Designing a minibinder against a Leptospira virulence activator alpha family protein

Target sequence: MARINKTRYALLGILGQGPKNAYEIKKTIEQSIGFFWQESFGQIYPILKQLEREECLKSSKEKKSSGPESTIYKITPKGKKELKDWLEKPVEKFPYRNELLLKIFFGNHVNKEVLIRHLQDTKEEALRLTEIYENIRAFIASSENSNPNKTLCLITLDFGIASANSFLEWAKVSRDKIKNSNF

Starting binder sequence: DEELERELAKMTTEELYSKMLDTLAKSYNKAGREVFLTTAEAFIIRLIADDNWPRAMGLIIAPPYMRPN

Predicted complex (target, then binder):
């Protein structure tokens, strides 16, 4: 498990898209980054305050200050540099966890057909997801859109497709190995 | 399912999100899983059409087959 809390860089990245209040930041995390970046989001406010003390963010309030207020956070040039410097650093390695591989590793405790079924189920899921990714890619390709995120999204889709194809080939080879083995 | 696709097309972006979460909670068999995946595809396409790339990319990076069920 990584020791460094990387929530600060997620917050800088979100605010790099434009100024946001804390509610908008939480929604962005929950509905996008939170799907693939499992962090404790109970620390957002202390981290926002720390980033402001470090001059990586600025905050402001509505002109009318009576009643409940919304604090707007905006990334600073220093904050953009901090984000850029972090994005340029080598990708940190994380522990790899794969339940399918774990079940295969201990597979001599079950009938071969159980393992073949797990491989078949994984293959069918991968084929369906490849289909979804190809449909999304085709939709993107049919549009005239110059948003820089288009290219990044296409790279992400290609990773998903490449991963699914790799799983499909591995599943075929592994199914044959199980069928032909004596265990 | 043609009927499902017609219903999804009528929904707002937030209705699609709610539907996706509901179908995920009901995806304990193959048929329910298929409804979830079809809904998720429609939602991702809607997000891209609405120029909401960060939400779309988040769902693409964390594909449904990587979630616990």
């Amino acid at each position: 498990m990584a020791r460094i809390n990387k929530t600060r860089y997620a917050l800088l990245g979100i605010l790099g898209q434009g100024p946001k209040n804390a509610y908008e930041i939480k929604k962005t995390i929950e509905q996008s980054i939170g799907f693939f970046w499992q962090e404790s989001f109970g620390q957002i406010y202390p981290i926002l305050k720390q980033l402001e003390r470090e001059e990586c963010l600025k905050s402001s309030k509505e002109k009318k200050s009576s009643g409940p207020e919304s604090t707007i956070y905006k990334i600073t040039p220093k904050g953009k540099k901090e984000l850029k410097d972090w994005l340029e650093k080598p990708v940190e390695k994380f522990p790899y966890r794969n339940e399918l591989l774990l079940k295969i590793f201990f597979g001599n405790h079950v009938n071969k057909e159980v393992l073949i079924r797990h491989l078949q189920d994984t293959k069918e899921e991968a084929l369906r997801l490849t289909e979804i990714y190809e449909n999304i890619r085709a939709f993107i390709a049919s549009s005239e859109n110059s948003n820089p995120n288009k290219t990044l999204c296409l790279i992400t889709l290609d990773f998903g497709i490449a991963s699914a194809n790799s799983f499909l080939e591995w599943a075929k080879v592994s199914r044959d190995k199980i069928k032909n083995s004596n265990f | 399912d043609e009927e499902l696709e017609r219903e999804l097309a009528k929904m707002t972006t937030e209705e699609l999100y709610s539907k996706m979460l509901d179908t995920l909670a009901k995806s304990y068999n193959k048929a329910g899983r298929e409804v979830f995946l079809t809904t998720a595809e429609a939602f991702i396409i809607r997000l891209i059409a609405d120029d909401n790339w960060p939400r779309a990319m988040g769902l693409i990076i964390a594909p449904p087959y990587m979630r616990p069920n």

All structures and binding outcomes described here were computed rather than measured.

1. For the binder substitutions Glu41→Lys and Ile44→Phe, the predicted verdict was unfavorable. They reversed a charge and enlarged a hydrophobic side chain in helix 3. Neither this variant nor the starting design could be placed reliably on the target, so contacts offered no explanation. The starting design remained the running best.

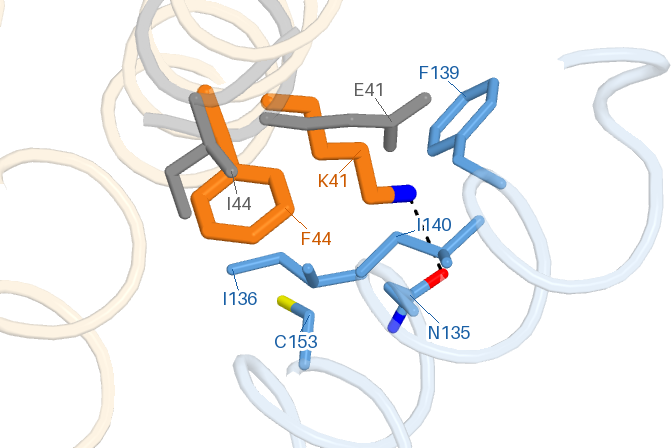
Glu41→Lys and Ile44→Phe, with the old binder overlaid on the new pose, showing old side chains in gray, new ones in orange, and target residues including Asn135, Ile136 and Phe139 in blue. Only one of the repeated predictions is pictured each time, with dashes for its possible hydrogen bonds; the text follows the consensus of the predictions, so the two can differ.

2. Ile45→Phe with Ile61→Met was a computed regression from the running best. These positions, in helices 3 and 4, stayed hydrophobic but changed shape. The binding mode remained uncertain, leaving the result unexplained, and both substitutions were dropped.

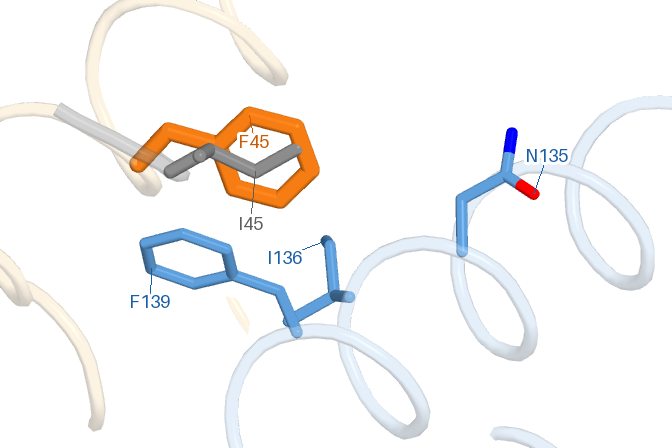
Ile45→Phe beside target Asn135, Ile136 and Phe139.

3. Glu41→Ser amounted to a predicted setback. A small hydroxyl side chain replaced the acid in helix 3, but without a dependable model of either complex, no lost interaction could be identified. Glutamate was retained.

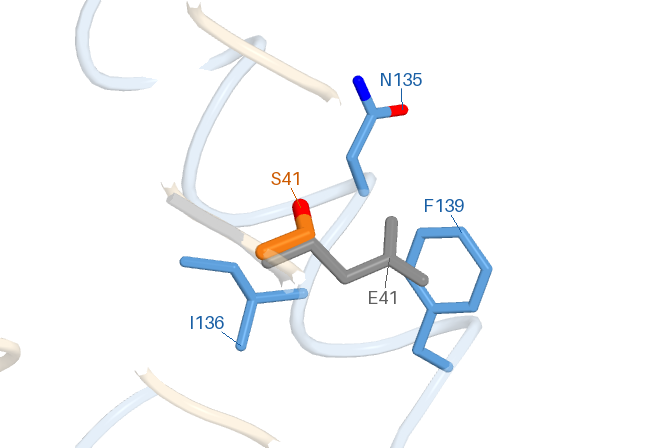
Glu41→Ser near target Asn135, Ile136 and Phe139, with the old binder overlaid on the new pose.

4. For the Ala62→Gly variant, predicted affinity rose relative to the running best. The binder now adopted a credible pose, with Gly62 in helix 4 just grazing target Phe35 and Phe36. Glycine usually costs helix stability, so the gain suggested that even a methyl group hindered the approach to these rings. The substitution was carried forward.

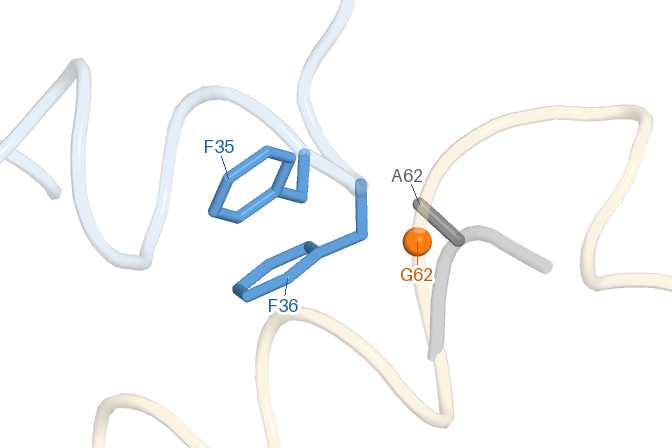
Ala62→Gly beside target Phe35 and Phe36.

5. With Met20→Phe and Pro54→Leu, the binder was predicted to bind more tightly. In helix 2, Phe20 lay against target Phe35, as methionine had. In helix 4, Pro54 had only brushed target Ser32 and Asn149, whereas leucine rested against target Gln17. Aromatic packing, a more regular helix, or both may have outweighed the loss of binder Tyr17's contact with target Gln31 and binder Glu41's salt bridge to target Arg128. Both substitutions were kept.

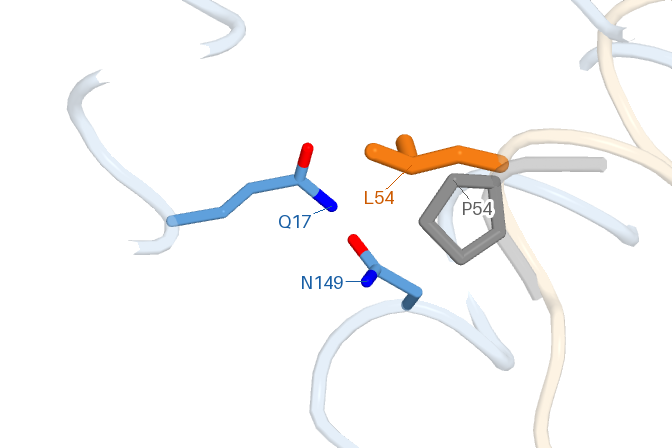
Pro54→Leu with target Gln17 and Asn149.

6. Against this target, Asp1→Ser with Pro63→Leu was computed to be highly favorable. Position 1 made no lasting contact in either form. In helix 4, Pro63 had met target Phe35, but leucine settled against target Leu129 and Ile132. Binder Pro64 also reached target Leu129, binder Met66 covered target Phe35, and binder Glu41 regained its bridge to target Arg128. Better hydrophobic packing around Leu63 seemed the likelier cause, although it was not tested alone. Both substitutions entered the running best.

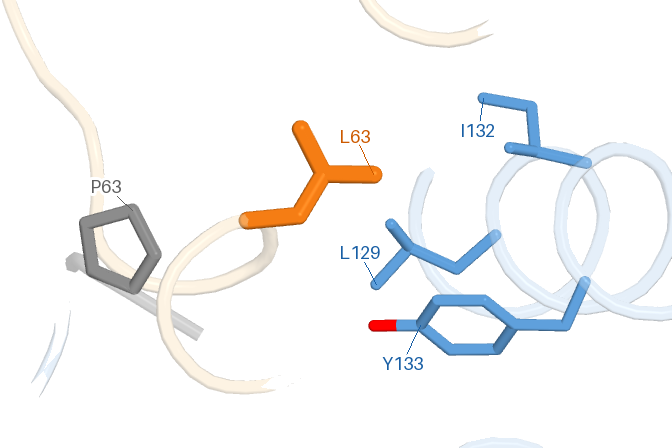
Pro63→Leu near target Leu129, Ile132 and Tyr133, with the old binder overlaid on the new pose.

7. For Met57→Leu and Gly62→Lys, the predicted verdict was strongly unfavorable. In helix 4, Met57 had spanned target Asn149, Leu152 and Cys153, while the branched leucine met Thr156 instead. Lys62 pressed against target Phe35 and Phe36, placing a long, charged side chain where removing a methyl group had helped. Either change could have spoiled the fit, and neither was kept.

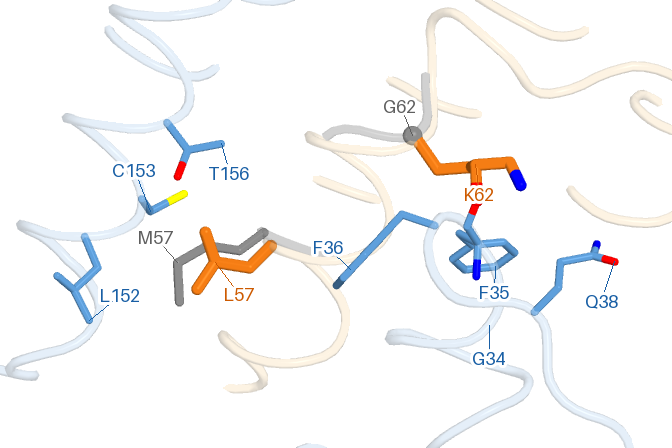
Met57→Leu and Gly62→Lys with target Phe35, Phe36, Leu152, Cys153 and Thr156.

8. Leu37→Tyr with Arg55→Met brought essentially no computed change from the running best. In helix 3, Tyr37 kept leucine's contact with target Ile132, added Glu125, Arg128 and Leu129, and hydrogen-bonded to Glu125. In helix 4, Met55 retained arginine's contact with target Gln31 and added Phe35. Binder Arg67 gained a salt bridge to target Glu125, but binder Phe20 parted from target Phe35. Gains and losses may have canceled, and the pair was not adopted.

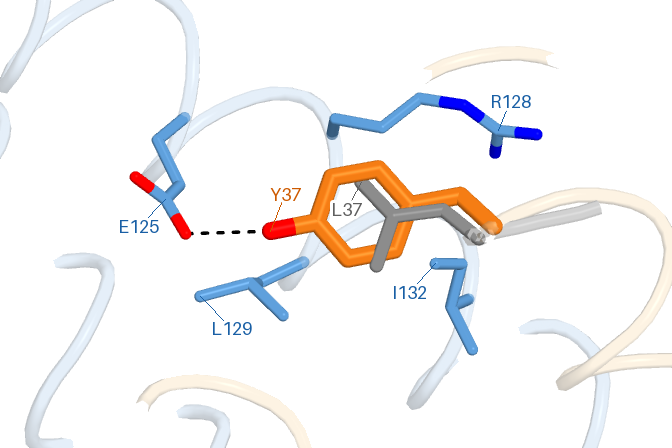
Leu37→Tyr among target Glu125, Arg128, Leu129 and Ile132.

9. Asn29→Asp with Ala31→Pro amounted to a neutral change in the predictions. Neither loop position 29 nor position 31 in helix 3 engaged the target consistently, before or after, which probably explained the tolerance for a new charge and a rigid ring. The running best was unchanged.

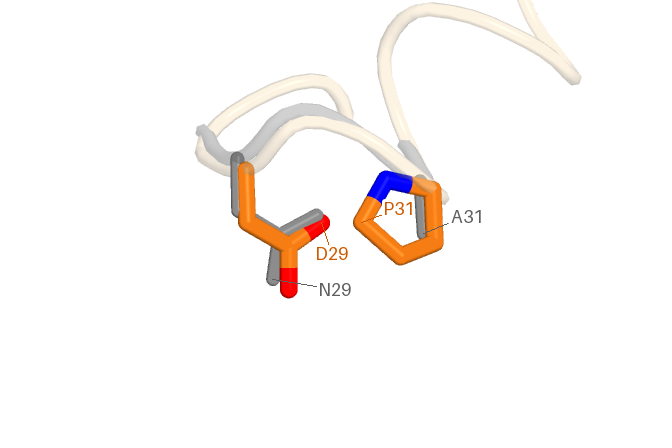
Asn29→Asp and Ala31→Pro, with no target residue close enough to draw.

10. For the Ile48→Glu and Ala49→Ile variant, predicted affinity fell sharply. In helix 3, Ile48 had lain against target Phe139 and Ile140, and Ala49 against Phe139. The variant could no longer be positioned reliably. A charge on this hydrophobic patch, extra bulk beside its aromatic ring, or both may have been responsible. The pair was discarded.

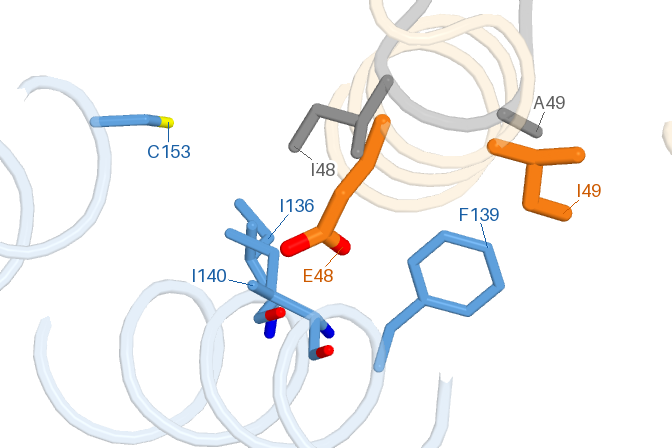
Ile48→Glu and Ala49→Ile near target Ile136, Phe139 and Ile140, with the variant overlaid on the earlier pose.

11. With Glu41→Asp and Met57→Tyr, the binder was expected to bind much less tightly. The shorter Asp41 still touched target Ile132 and hydrogen-bonded to Asn135, but lost the bridge to Arg128 and the packing against Asn135. Tyr57 merely skimmed target Leu152 and Thr156, giving up methionine's closer fit, and binder Trp53 lost target Ile140. Insufficient reach at 41 and excess bulk at 57 were both plausible causes. Neither substitution was retained.

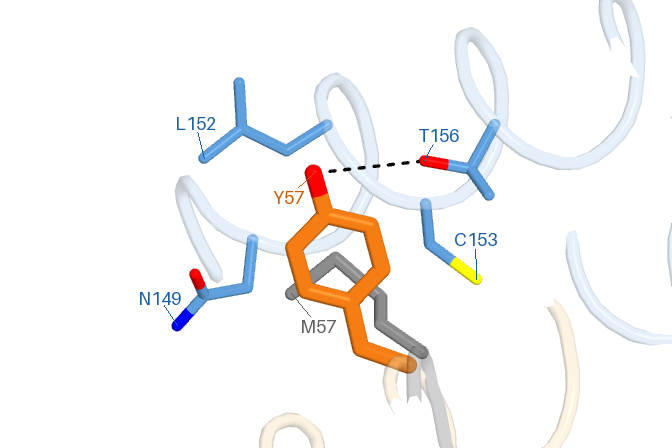
Met57→Tyr with target Asn149, Leu152, Cys153 and Thr156.

12. Against the target, Leu54→Ser had no appreciable predicted effect. Leucine's packing against target Gln17 gave way to glancing contacts with Gln17 and Ser32, so that packing apparently mattered little. If position 54 had contributed in variant 5, removing proline may have been what counted. Leucine stayed.

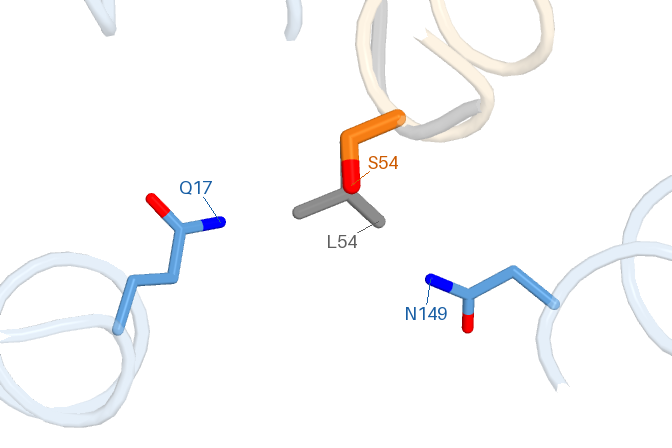
Leu54→Ser with target Gln17 and Asn149.

13. For Phe20→Arg and Arg55→Glu, the computed verdict was strongly unfavorable. Arg20 lost phenylalanine's contact with target Phe35 and found no stable replacement, while Glu55 still lay against target Gln31 despite the reversed charge. Binder Lys30 lost its salt bridge to target Asp121, and binder Trp53 left target Ile140. These scattered losses suggested a wider shift that could not be assigned to either substitution. Both were rejected.

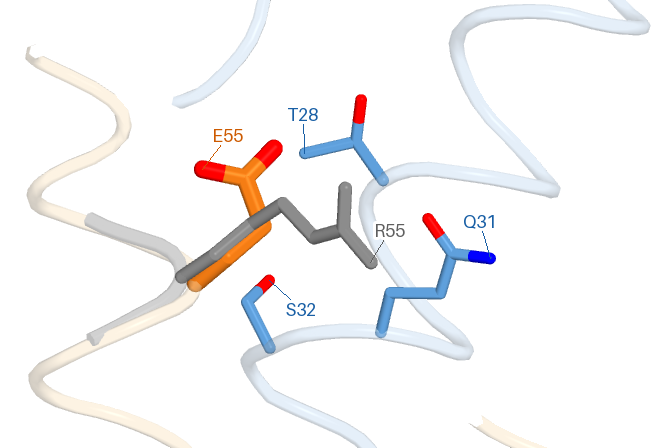
Arg55→Glu beside target Thr28, Gln31 and Ser32.

14. Glu41→Val was a predicted regression from the running best. Valine preserved packing against target Ile132 and Asn135 but could form neither the salt bridge to Arg128 nor the hydrogen bond to Asn135. Binder Lys30, Thr38 and Ala49 also lost their respective links to target Asp121, Arg128 and Phe139. This single substitution suggested that packing alone was insufficient here, and glutamate was kept.

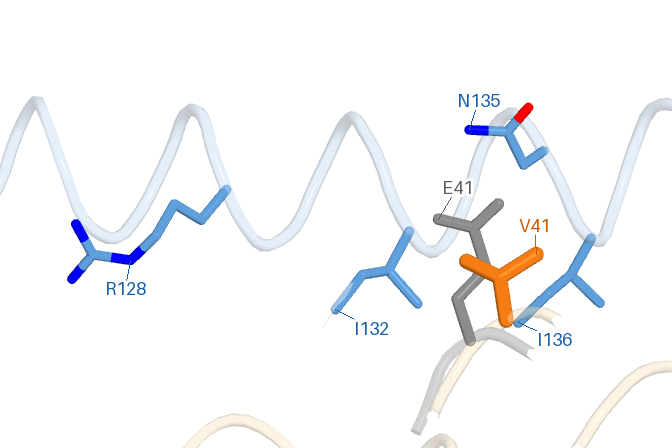
Glu41→Val among target Arg128, Ile132, Asn135 and Ile136.

15. Leu37→Tyr with Ile61→Trp amounted to a computed setback. Tyr37 made the same expanded contacts as in variant 8, and binder Arg67 again paired with target Glu125. In helix 4, Trp61 kept isoleucine's contacts with target Phe36 and Thr156 and added Phe159, but binder Lys30 lost its bridge to target Asp121. The bulky indole may have displaced the binder, although its effect was not isolated. The pair was dropped.

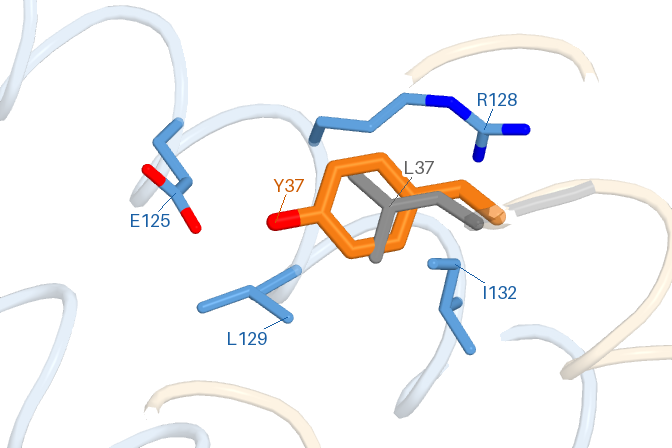
Leu37→Tyr beside target Glu125, Arg128, Leu129 and Ile132.

16. For the Ala49→Arg and Asp51→Leu variant, predicted affinity fell steeply. Ala49 had sat against target Phe139, and Asp51, in a binder loop, had hydrogen-bonded to target Asn145 and Asn147. No trustworthy pose remained. Arginine may have crowded the ring, and leucine's side chain could not supply those hydrogen bonds, so either could have contributed. Neither was kept.

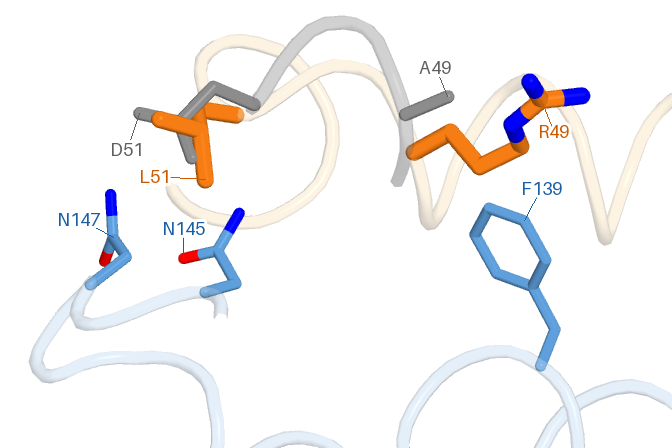
Ala49→Arg and Asp51→Leu near target Phe139, Asn145 and Asn147, with the variant overlaid on the earlier pose.

The overall best was variant 6, which carried Asp1→Ser, Met20→Phe, Pro54→Leu, Ala62→Gly and Pro63→Leu. It was predicted to bind far better than the starting design, through a confidently modeled interface.

Final binder sequence: SEELERELAKMTTEELYSKFLDTLAKSYNKAGREVFLTTAEAFIIRLIADDNWLRAMGLIIGLPYMRPN

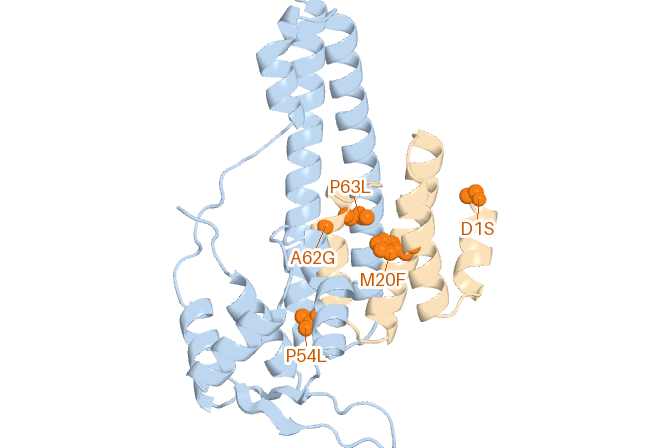
The final complex, with the target in pale blue, the binder in pale orange, and side chains that differ from the start as orange spheres.

The predictions favored a hydrophobic face on binder helices 3 and 4. Aliphatic Leu37, Ile44, Ile45, Ile48 and Leu63, with a small Ala49, covered the target strip of Leu129, Ile132, Ile136, Phe139 and Ile140. The binder's aromatic Trp53 and flexible Met57 gathered around target Cys153, and its Ile60 and Ile61 around target Thr156. Near target Phe35, the preferred binder had glycine at 62 and a hydrophobic residue at 20.

The favored polar contacts centered on binder Glu41, long enough to reach target Arg128 while bonding to Asn135. Binder Lys30 paired with target Asp121 and Glu124, and binder Asp51 with target Asn145 and Asn147. Positions 29, 31 and 54 appeared more tolerant. The predictions disfavored replacing Glu41 and, on the evidence of paired substitutions only, adding charge at 20, 48 or 62, enlarging 49 or 61, reshaping 57, or making 51 nonpolar.